# A nanobody against the helical face of an HD domain protein

An HD domain-containing protein from Actinomycetes posed a common problem in recognition. Its helices offered a patch of leucine and alanine, bordered by polar loops and charged side chains. A nanobody had to cover the nonpolar middle while accommodating the polar rim.

Target sequence: MESIDVIADRIAARAHEGQVDKSGVDYIAHLRRVAQRVQPNTVDARAAALLHDVLEDTSVTPDELTLAGMPPHVVRAVELLTRRRGLSNSDYYAQIRGNALALAVKLADIADNSDPSRLSSLDLPTQQRLREKYSTARQQLSGR

Starting nanobody: EVQLVESGGGLVQAGGSLRLSCVASGITYGLNFMAWYRQPPGNERDWVATIIQDFTAYADSVKGRFTVSRDNAKNTLYLQMNSLEPEDTATYYCWDGHTVIWGQGTLVTVSS

Folding the sequences together gives this model.
């Protein structure tokens, strides 16, 4: 039986084909770095990390993830990581905070996006805006 | 085989404190992906607090009053509950994210 993180990588690579990050690098590279970074690095966490933008940025559906073999708790985490019309920013972070798998993935996502080496490749106004954005996101994820 | 056993529940007056314990047997990877949930009488299970590595997160209803912590040498997760309110009355459950397993729960009753 093929491990679900291998299946998730295949899904993400196909679904995000042709998409790039803010620096023009293939988007799958971001997803793979998040999967490597997520702690604890369980198979479920790697799968959720690889898929965390697939419902938002592609035509993939939750039913397709289930049919591909993703367990319900992985599909749920990916759903919670997906922004939706009418969902406030505070509610988005609250729903992630309340699900440990989604939270682990989001923390790794923020860590990758706020990596100093990646931020330094952007112009200074963009760097400052993103640093503030990610600092605020971490505060909302803690709920302290 | 991973097993989670909660303890420390009981009857406490409003404003009081309790510390819950969750002893995790069979865990070799450390208590680094765990959470507390609670189920008020007649209601669904609600999230309370999570610990992931050194990051902690809390439900809005308990923030500032509850603290999650762990002692890896004892394989024990803790929930320190201060300034308890009657609305905190619930069965409290420990959850492990590696195995997706629940404990059996410990009842906390907060009297007014």
């Amino acid at each position: 039986m093929e491990s679900i993180d291998v299946i998730a990588d295949r899904i993400a690579a196909r679904a995000h084909e042709g998409q790039v990050d803010k620096s023009g690098v293939d988007y799958i590279a971001h997803l793979r770095r998040v999967a490597q970074r997520v702690q604890p690095n369980t198979v479920d966490a790697r799968a959720a990390a690889l898929l965390h933008d697939v419902l938002e940025d592609t035509s993939v559906t939750p039913d397709e993830l289930t049919l591909a073999g993703m367990p319900p708790h992985v599909v749920r985490a990916v759903e919670l990581l997906t922004r939706r019309r009418g969902l406030s920013n505070s509610d988005y972070y609250a729903q992630i905070r309340g699900n440990a798998l989604a939270l682990a993935v989001k923390l790794a996502d923020i860590a990758d996006n706020s990596d100093p080496s990646r931020l330094s490749s952007l112009d200074l106004p963009t760097q400052q805006r993103l640093r503030e954005k990610y600092s605020t996101a971490r505060q909302q994820l803690s709920g302290r | 085989e991973v097993q989670l056993v909660e303890s420390g529940g009981g009857l406490v007056q409003a404003g009081g404190s309790l510390r819950l314990s969750c002893v995790a047997s069979g865990i070799t990877y450390g208590l680094n992906f765990m959470a507390w949930y609670r189920q008020p009488p007649g209601n669904e299970r609600d999230w309370v607090a999570t610990i992931i590595q050194d990051f902690t997160a809390y439900a809005d209803s308990v923030k500032g009053r509850f603290t999650v912590s762990r002692d890896n040498a004892k394989n024990t997760l803790y929930l320190q509950m201060n300034s308890l309110e009657p609305e905190d009355t619930a069965t409290y459950y420990c959850w492990d994210g590696h195995t997706v397993i629940w404990g059996q729960g410990t009842l906390v009753t907060v009297s007014s």

Residues are numbered sequentially along each chain, without an antibody scheme. All structures were computed, and each shift in binding reflects how a structure prediction model rated that mutant's interface, not a measurement. Each mutant was made from the best design so far, called the working design, and compared with it.

## The CDR2 and CDR3 contacts

Q53E placed a negative charge in the nanobody's CDR2, where glutamine had rested against the target's loop residue Q39. The mutant came out behind in the prediction. Glutamate still touched Q39, so the cost may have come from partly shielding a charge from water without a countercharge.

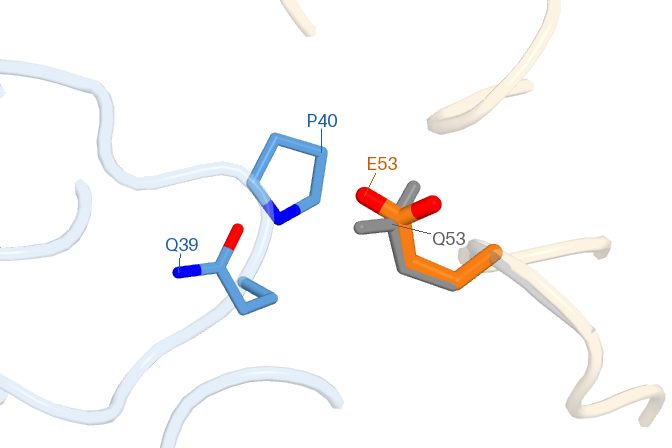
Q53E near the target's Q39 and P40, with the old side chain gray, the new one orange and target residues blue. Here and below, any dashes link polar atoms that lie close in one sampled model; only those that persist from model to model count as bonds in the text.

T50A removed a hydroxyl and a methyl from a CDR2 residue lying against the target's A100 and L103. Predicted affinity decreased sharply. Alanine made no lasting contact, although the nanobody's I52 now reached A100 and its Q53 reached P40. Either lost group could have mattered.

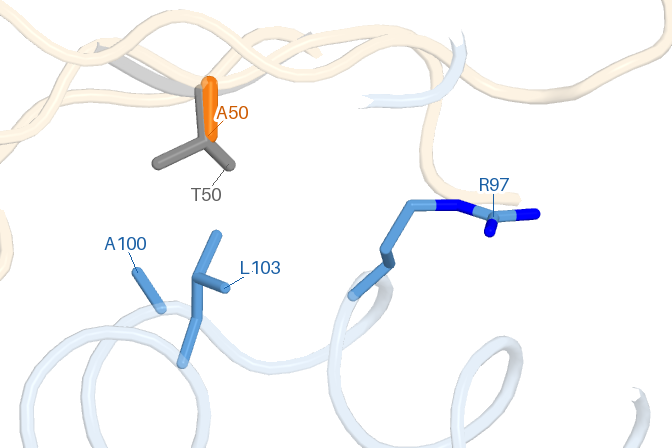
T50A with the target's R97, A100 and L103.

In CDR3, V100G deleted the side chain that met the target's H73. This mutant fell far behind in the prediction. Glycine lost that contact, and the nanobody's F33 parted from the target's A104. Lost packing and a more flexible backbone were both plausible causes.

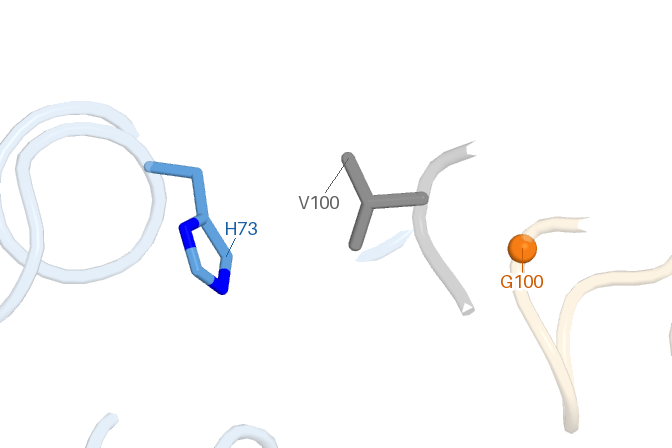
V100G beside the target's H73.

F55M replaced a CDR2 ring nestled among the target's L103, L107, R138, L141 and S142. Predicted affinity dropped steeply, and the complex could not be modelled with confidence. Methionine is also nonpolar, but its flexible chain probably could not substitute for a broad, rigid ring.

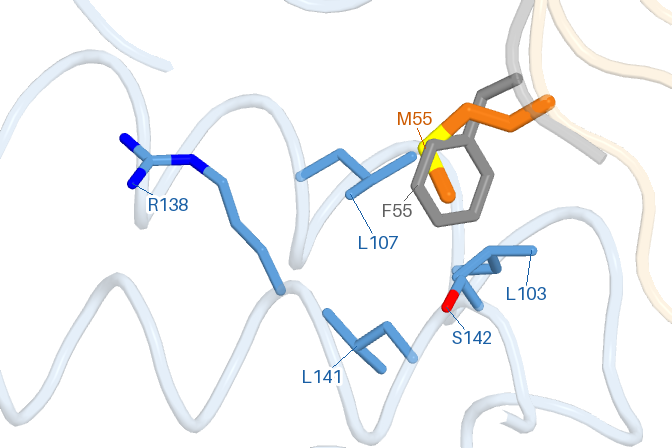
F55M among the target's L103, L107, R138, L141 and S142.

Q53R brought a long, positive side chain to the nanobody's contact with the target's Q39. It came out far behind in the prediction. The contact persisted and so did not explain the loss, but with both charges faring poorly, a neutral residue seemed to suit this spot.

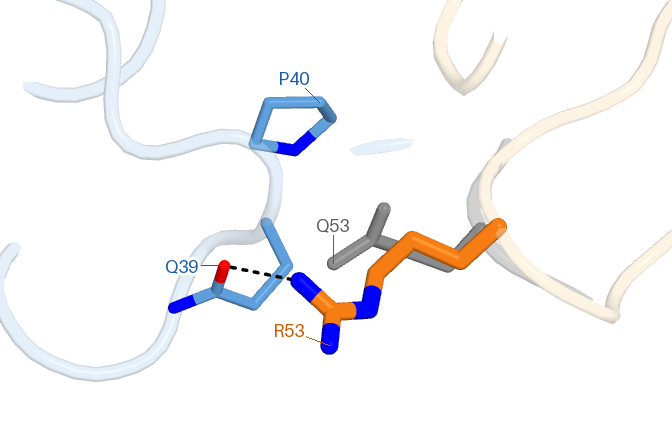
Q53R near the target's Q39 and P40.

V100Q exchanged the valine touching the target's H73 for a longer, polar side chain. Predicted affinity increased, and this mutant became the working design. Glutamine kept the packing and added a hydrogen bond to H73, suggesting that an amide suited this polar edge.

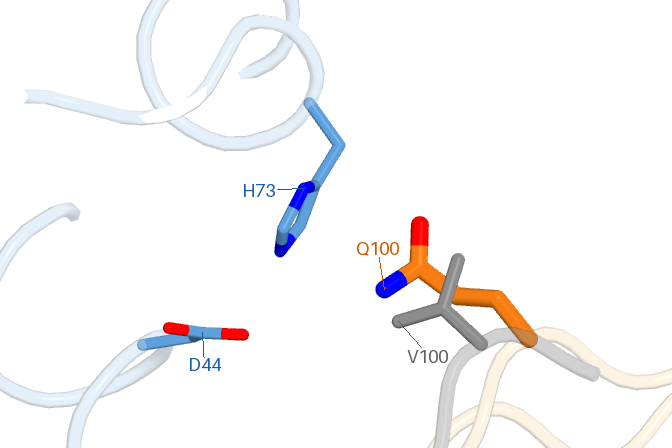
V100Q with the target's D44 and H73.

T50S took only the methyl from the nanobody's threonine, which in the working design touched the target's L103. The mutant came out ahead in the prediction and was carried forward with V100Q. Serine had no stable target contact, the nanobody's I52 gained one with A100, and Q100 lost its hydrogen bond to H73. Alanine had also let I52 reach A100, so that alone could not explain the gain. A small side chain that kept the hydroxyl appeared to be what counted.

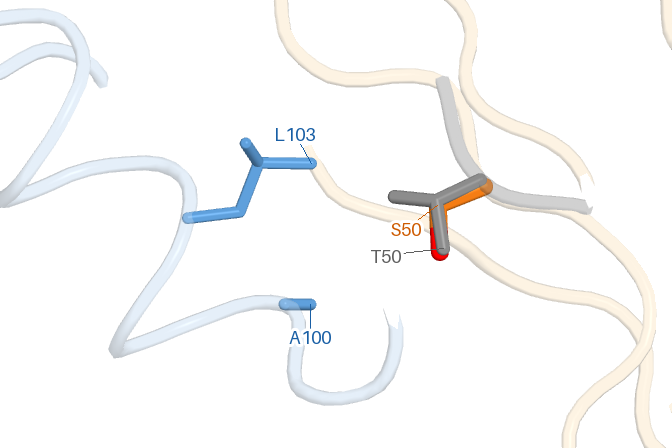
T50S beside the target's A100 and L103.

## The rim of the site

A57N enlarged a CDR2 alanine that sat against the target's R97 and S142. A large decrease in predicted affinity followed, with no reliable placement of the nanobody. Asparagine probably crowded a close approach, since the backbone of neighbouring Y58 had hydrogen-bonded to those same target residues.

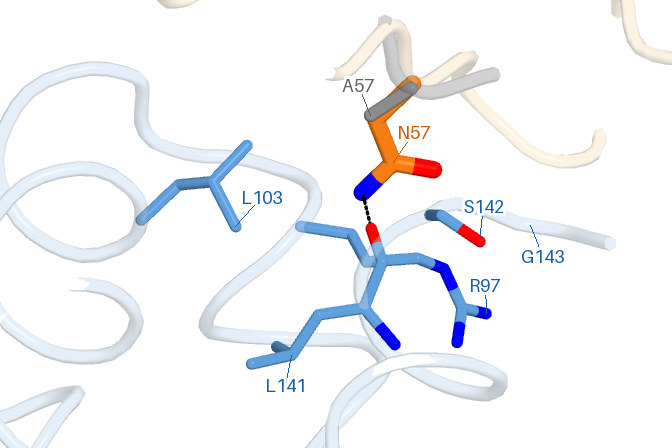
A57N with the target's R97, L103, L141, S142 and G143.

Q100K made the nanobody's contact with the target's H73 positively charged. The prediction put this mutant behind. Lysine stayed against H73 and formed a salt bridge with the target's D44, while the nanobody's Q53 lost a hydrogen bond it had made to Q39 in the working design. The ion pair may have been worth little, as is common near solvent.

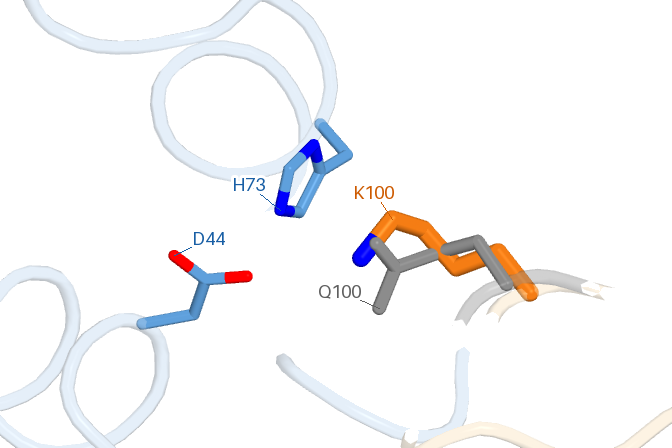
Q100K with the target's D44 and H73.

H98A removed a CDR3 ring that leaned on the target's P40. Predicted affinity decreased greatly. Alanine no longer held any target contact, and although the nanobody's Q100 regained its hydrogen bond to H73, that apparently did not replace the ring's packing against proline.

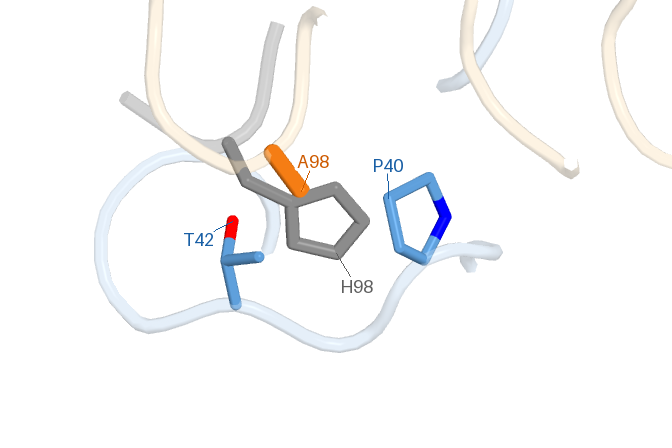
H98A near the target's P40 and T42.

## The nonpolar centre and its neighbours

S50R put arginine where the nanobody's serine had no consistent target contact. The mutant landed far behind in the prediction. Arginine hydrogen-bonded to the backbone of the target's R97 and G98 and lay against N99, A100 and L103. However, the nanobody lost the contacts of F33 with L101 and I52 with A100, along with the hydrogen bond from Q53 to Q39. The bulky side chain probably made its own contacts at its neighbours' expense.

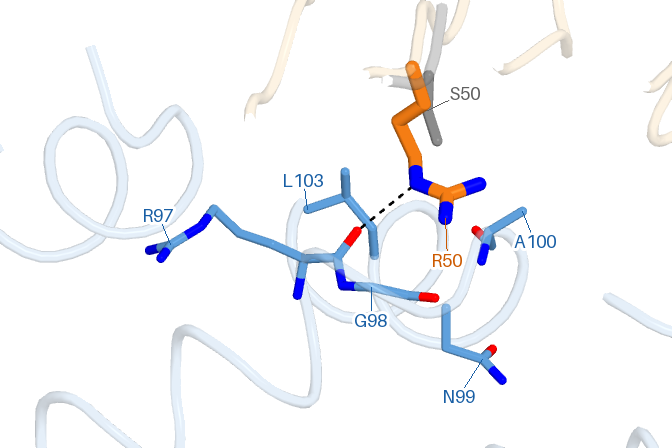
S50R with the target's R97, G98, N99, A100 and L103.

F55L substituted a branched aliphatic group for the nanobody's ring among the target's L103, L107, R138, L141 and S142. Predicted affinity fell markedly, and the binding arrangement became uncertain. As with methionine, hydrophobicity without the ring's size and shape seemed insufficient.

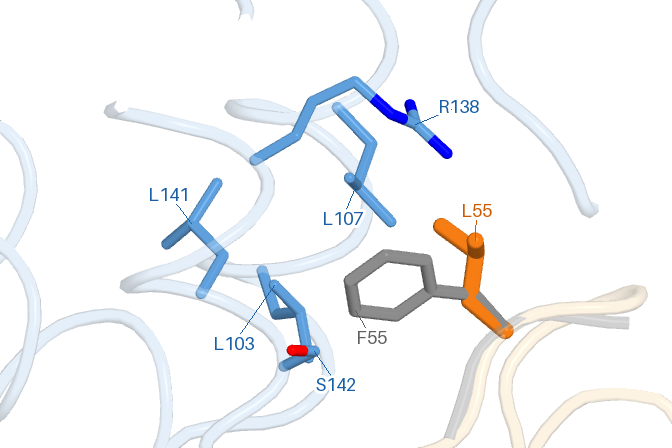
F55L, laid onto the earlier design's pose, among the target's L103, L107, R138, L141 and S142.

In CDR1, F33I replaced a phenylalanine spanning the target's P40, A100 and L101. It came out well behind in the prediction, which gave no trustworthy complex. The shorter isoleucine presumably could not bridge the loop proline and the helix.

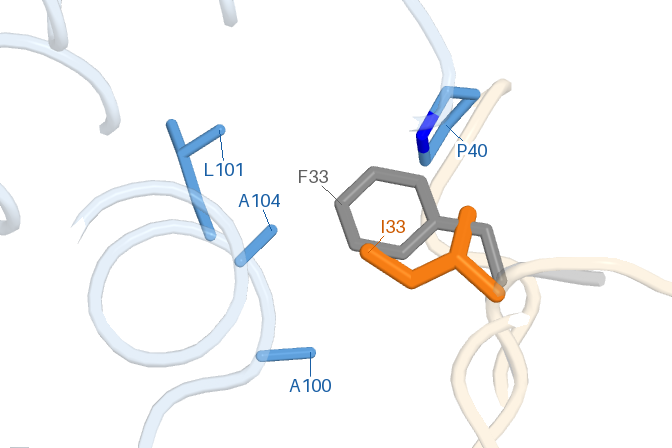
F33I with the target's P40, A100, L101 and A104.

## Side chains facing H73 and L107

Q100E turned the nanobody's amide beside the target's H73 into a carboxylate. Predicted affinity decreased. Glutamate both touched and hydrogen-bonded to H73, but it also lay near the target's negative D44. Repulsion was a likely contributor, though the lysine result suggested that neutrality served better than either charge.

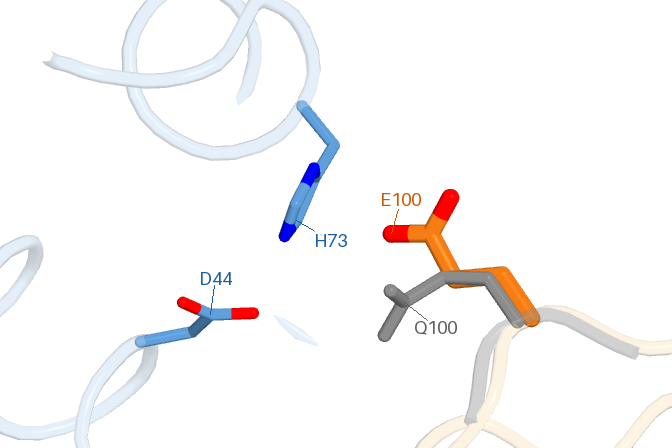
Q100E with the target's D44 and H73.

F55Y added a hydroxyl to the nanobody's ring in the pocket of target residues L103, L107, R138, L141 and S142. The prediction placed it far behind. Tyrosine kept most of the packing, except against R138, and hydrogen-bonded to the backbone of R138 and S142, while the nanobody's Q53 picked up P40. Those bonds may not have repaid the cost of squeezing a polar group into a pocket that fitted phenylalanine.

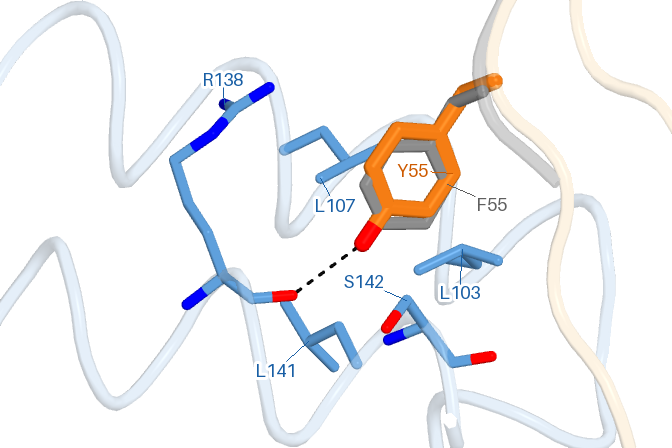
F55Y among the target's L103, L107, R138, L141 and S142.

## Around the P40 loop and the adjoining helix

N32L swapped a CDR1 asparagine resting on the target's P40 for a nonpolar residue of similar size. Predicted affinity suffered a large decrease, and no convincing arrangement of the pair emerged. The amide may have helped shape CDR1, something leucine could not do.

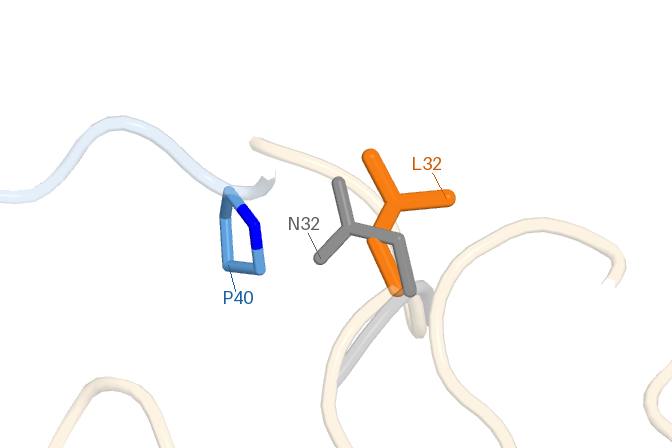
N32L beside the target's P40.

N32G removed the same nanobody side chain from its place against the target's P40. This mutant trailed by a wide margin in the prediction. Glycine only grazed the proline. Together with leucine, it suggested that both the bulk and the polarity of asparagine mattered.

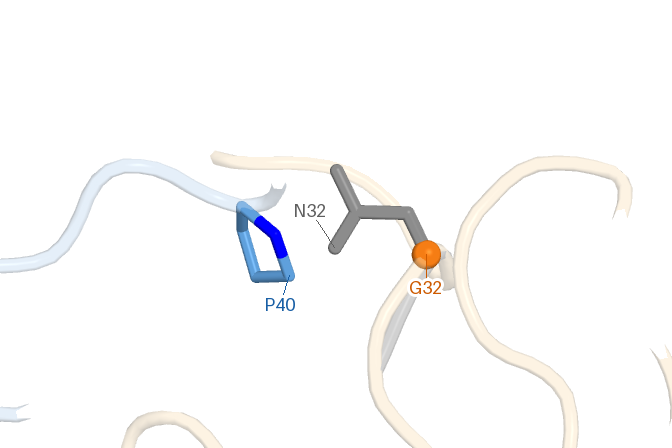
N32G beside the target's P40.

I52N introduced an amide where the nanobody's isoleucine covered the target's A100, L103 and A104. Predicted affinity decreased heavily, leaving the nanobody's position in doubt. These nonpolar side chains offered no hydrogen-bond partners, so burying asparagine against them was probably costly.

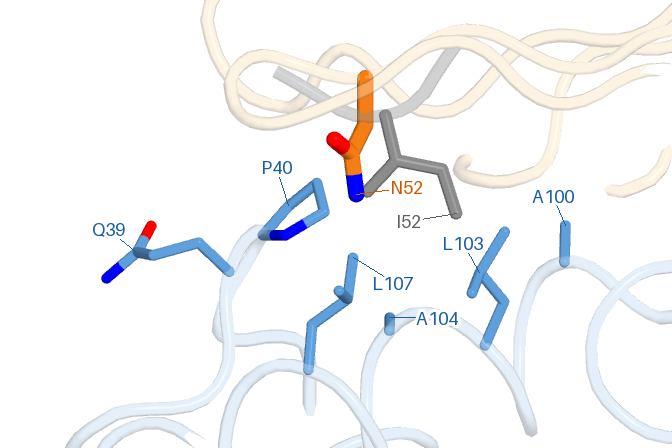
I52N, laid onto the earlier design's pose, with the target's Q39, P40, A100, L103, A104 and L107.

## The interface as a whole

The best design carried T50S and V100Q. It came out far ahead of the starting nanobody in the prediction, and its interface was modelled with confidence.

Final nanobody: EVQLVESGGGLVQAGGSLRLSCVASGITYGLNFMAWYRQPPGNERDWVASIIQDFTAYADSVKGRFTVSRDNAKNTLYLQMNSLEPEDTATYYCWDGHTQIWGQGTLVTVSS

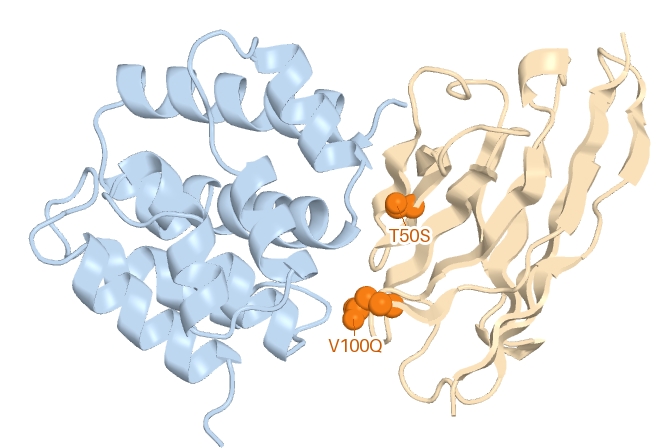
The final complex, with the target pale blue, the nanobody pale orange and the side chains that differ from the start as orange spheres.

The predictions favored a closely fitted nonpolar core on the nanobody: F55 in the pocket formed by the target's L103, L107, R138, L141 and S142, I52 over A100, L103 and A104, and F33 between P40 and the helix. Nearby, they favored small residues, with serine at position 50 and alanine at 57. The nanobody's W47, Y58, K63 and W95 also met the target, and its D60 formed a salt bridge with R97, but these positions were never varied.

At the rim, the predictions favored polar side chains without a fixed charge: the nanobody's N32 and H98 against the target's P40, Q53 against Q39, and Q100 against H73. They argued against charges at positions 53 and 100, bulk at 50 and 57, polar groups at 52 and 55, aliphatic replacements for either phenylalanine, and trimming contact residues to alanine or glycine. An added hydrogen bond or salt bridge did not by itself raise predicted affinity; the fit of the whole interface appeared to matter more.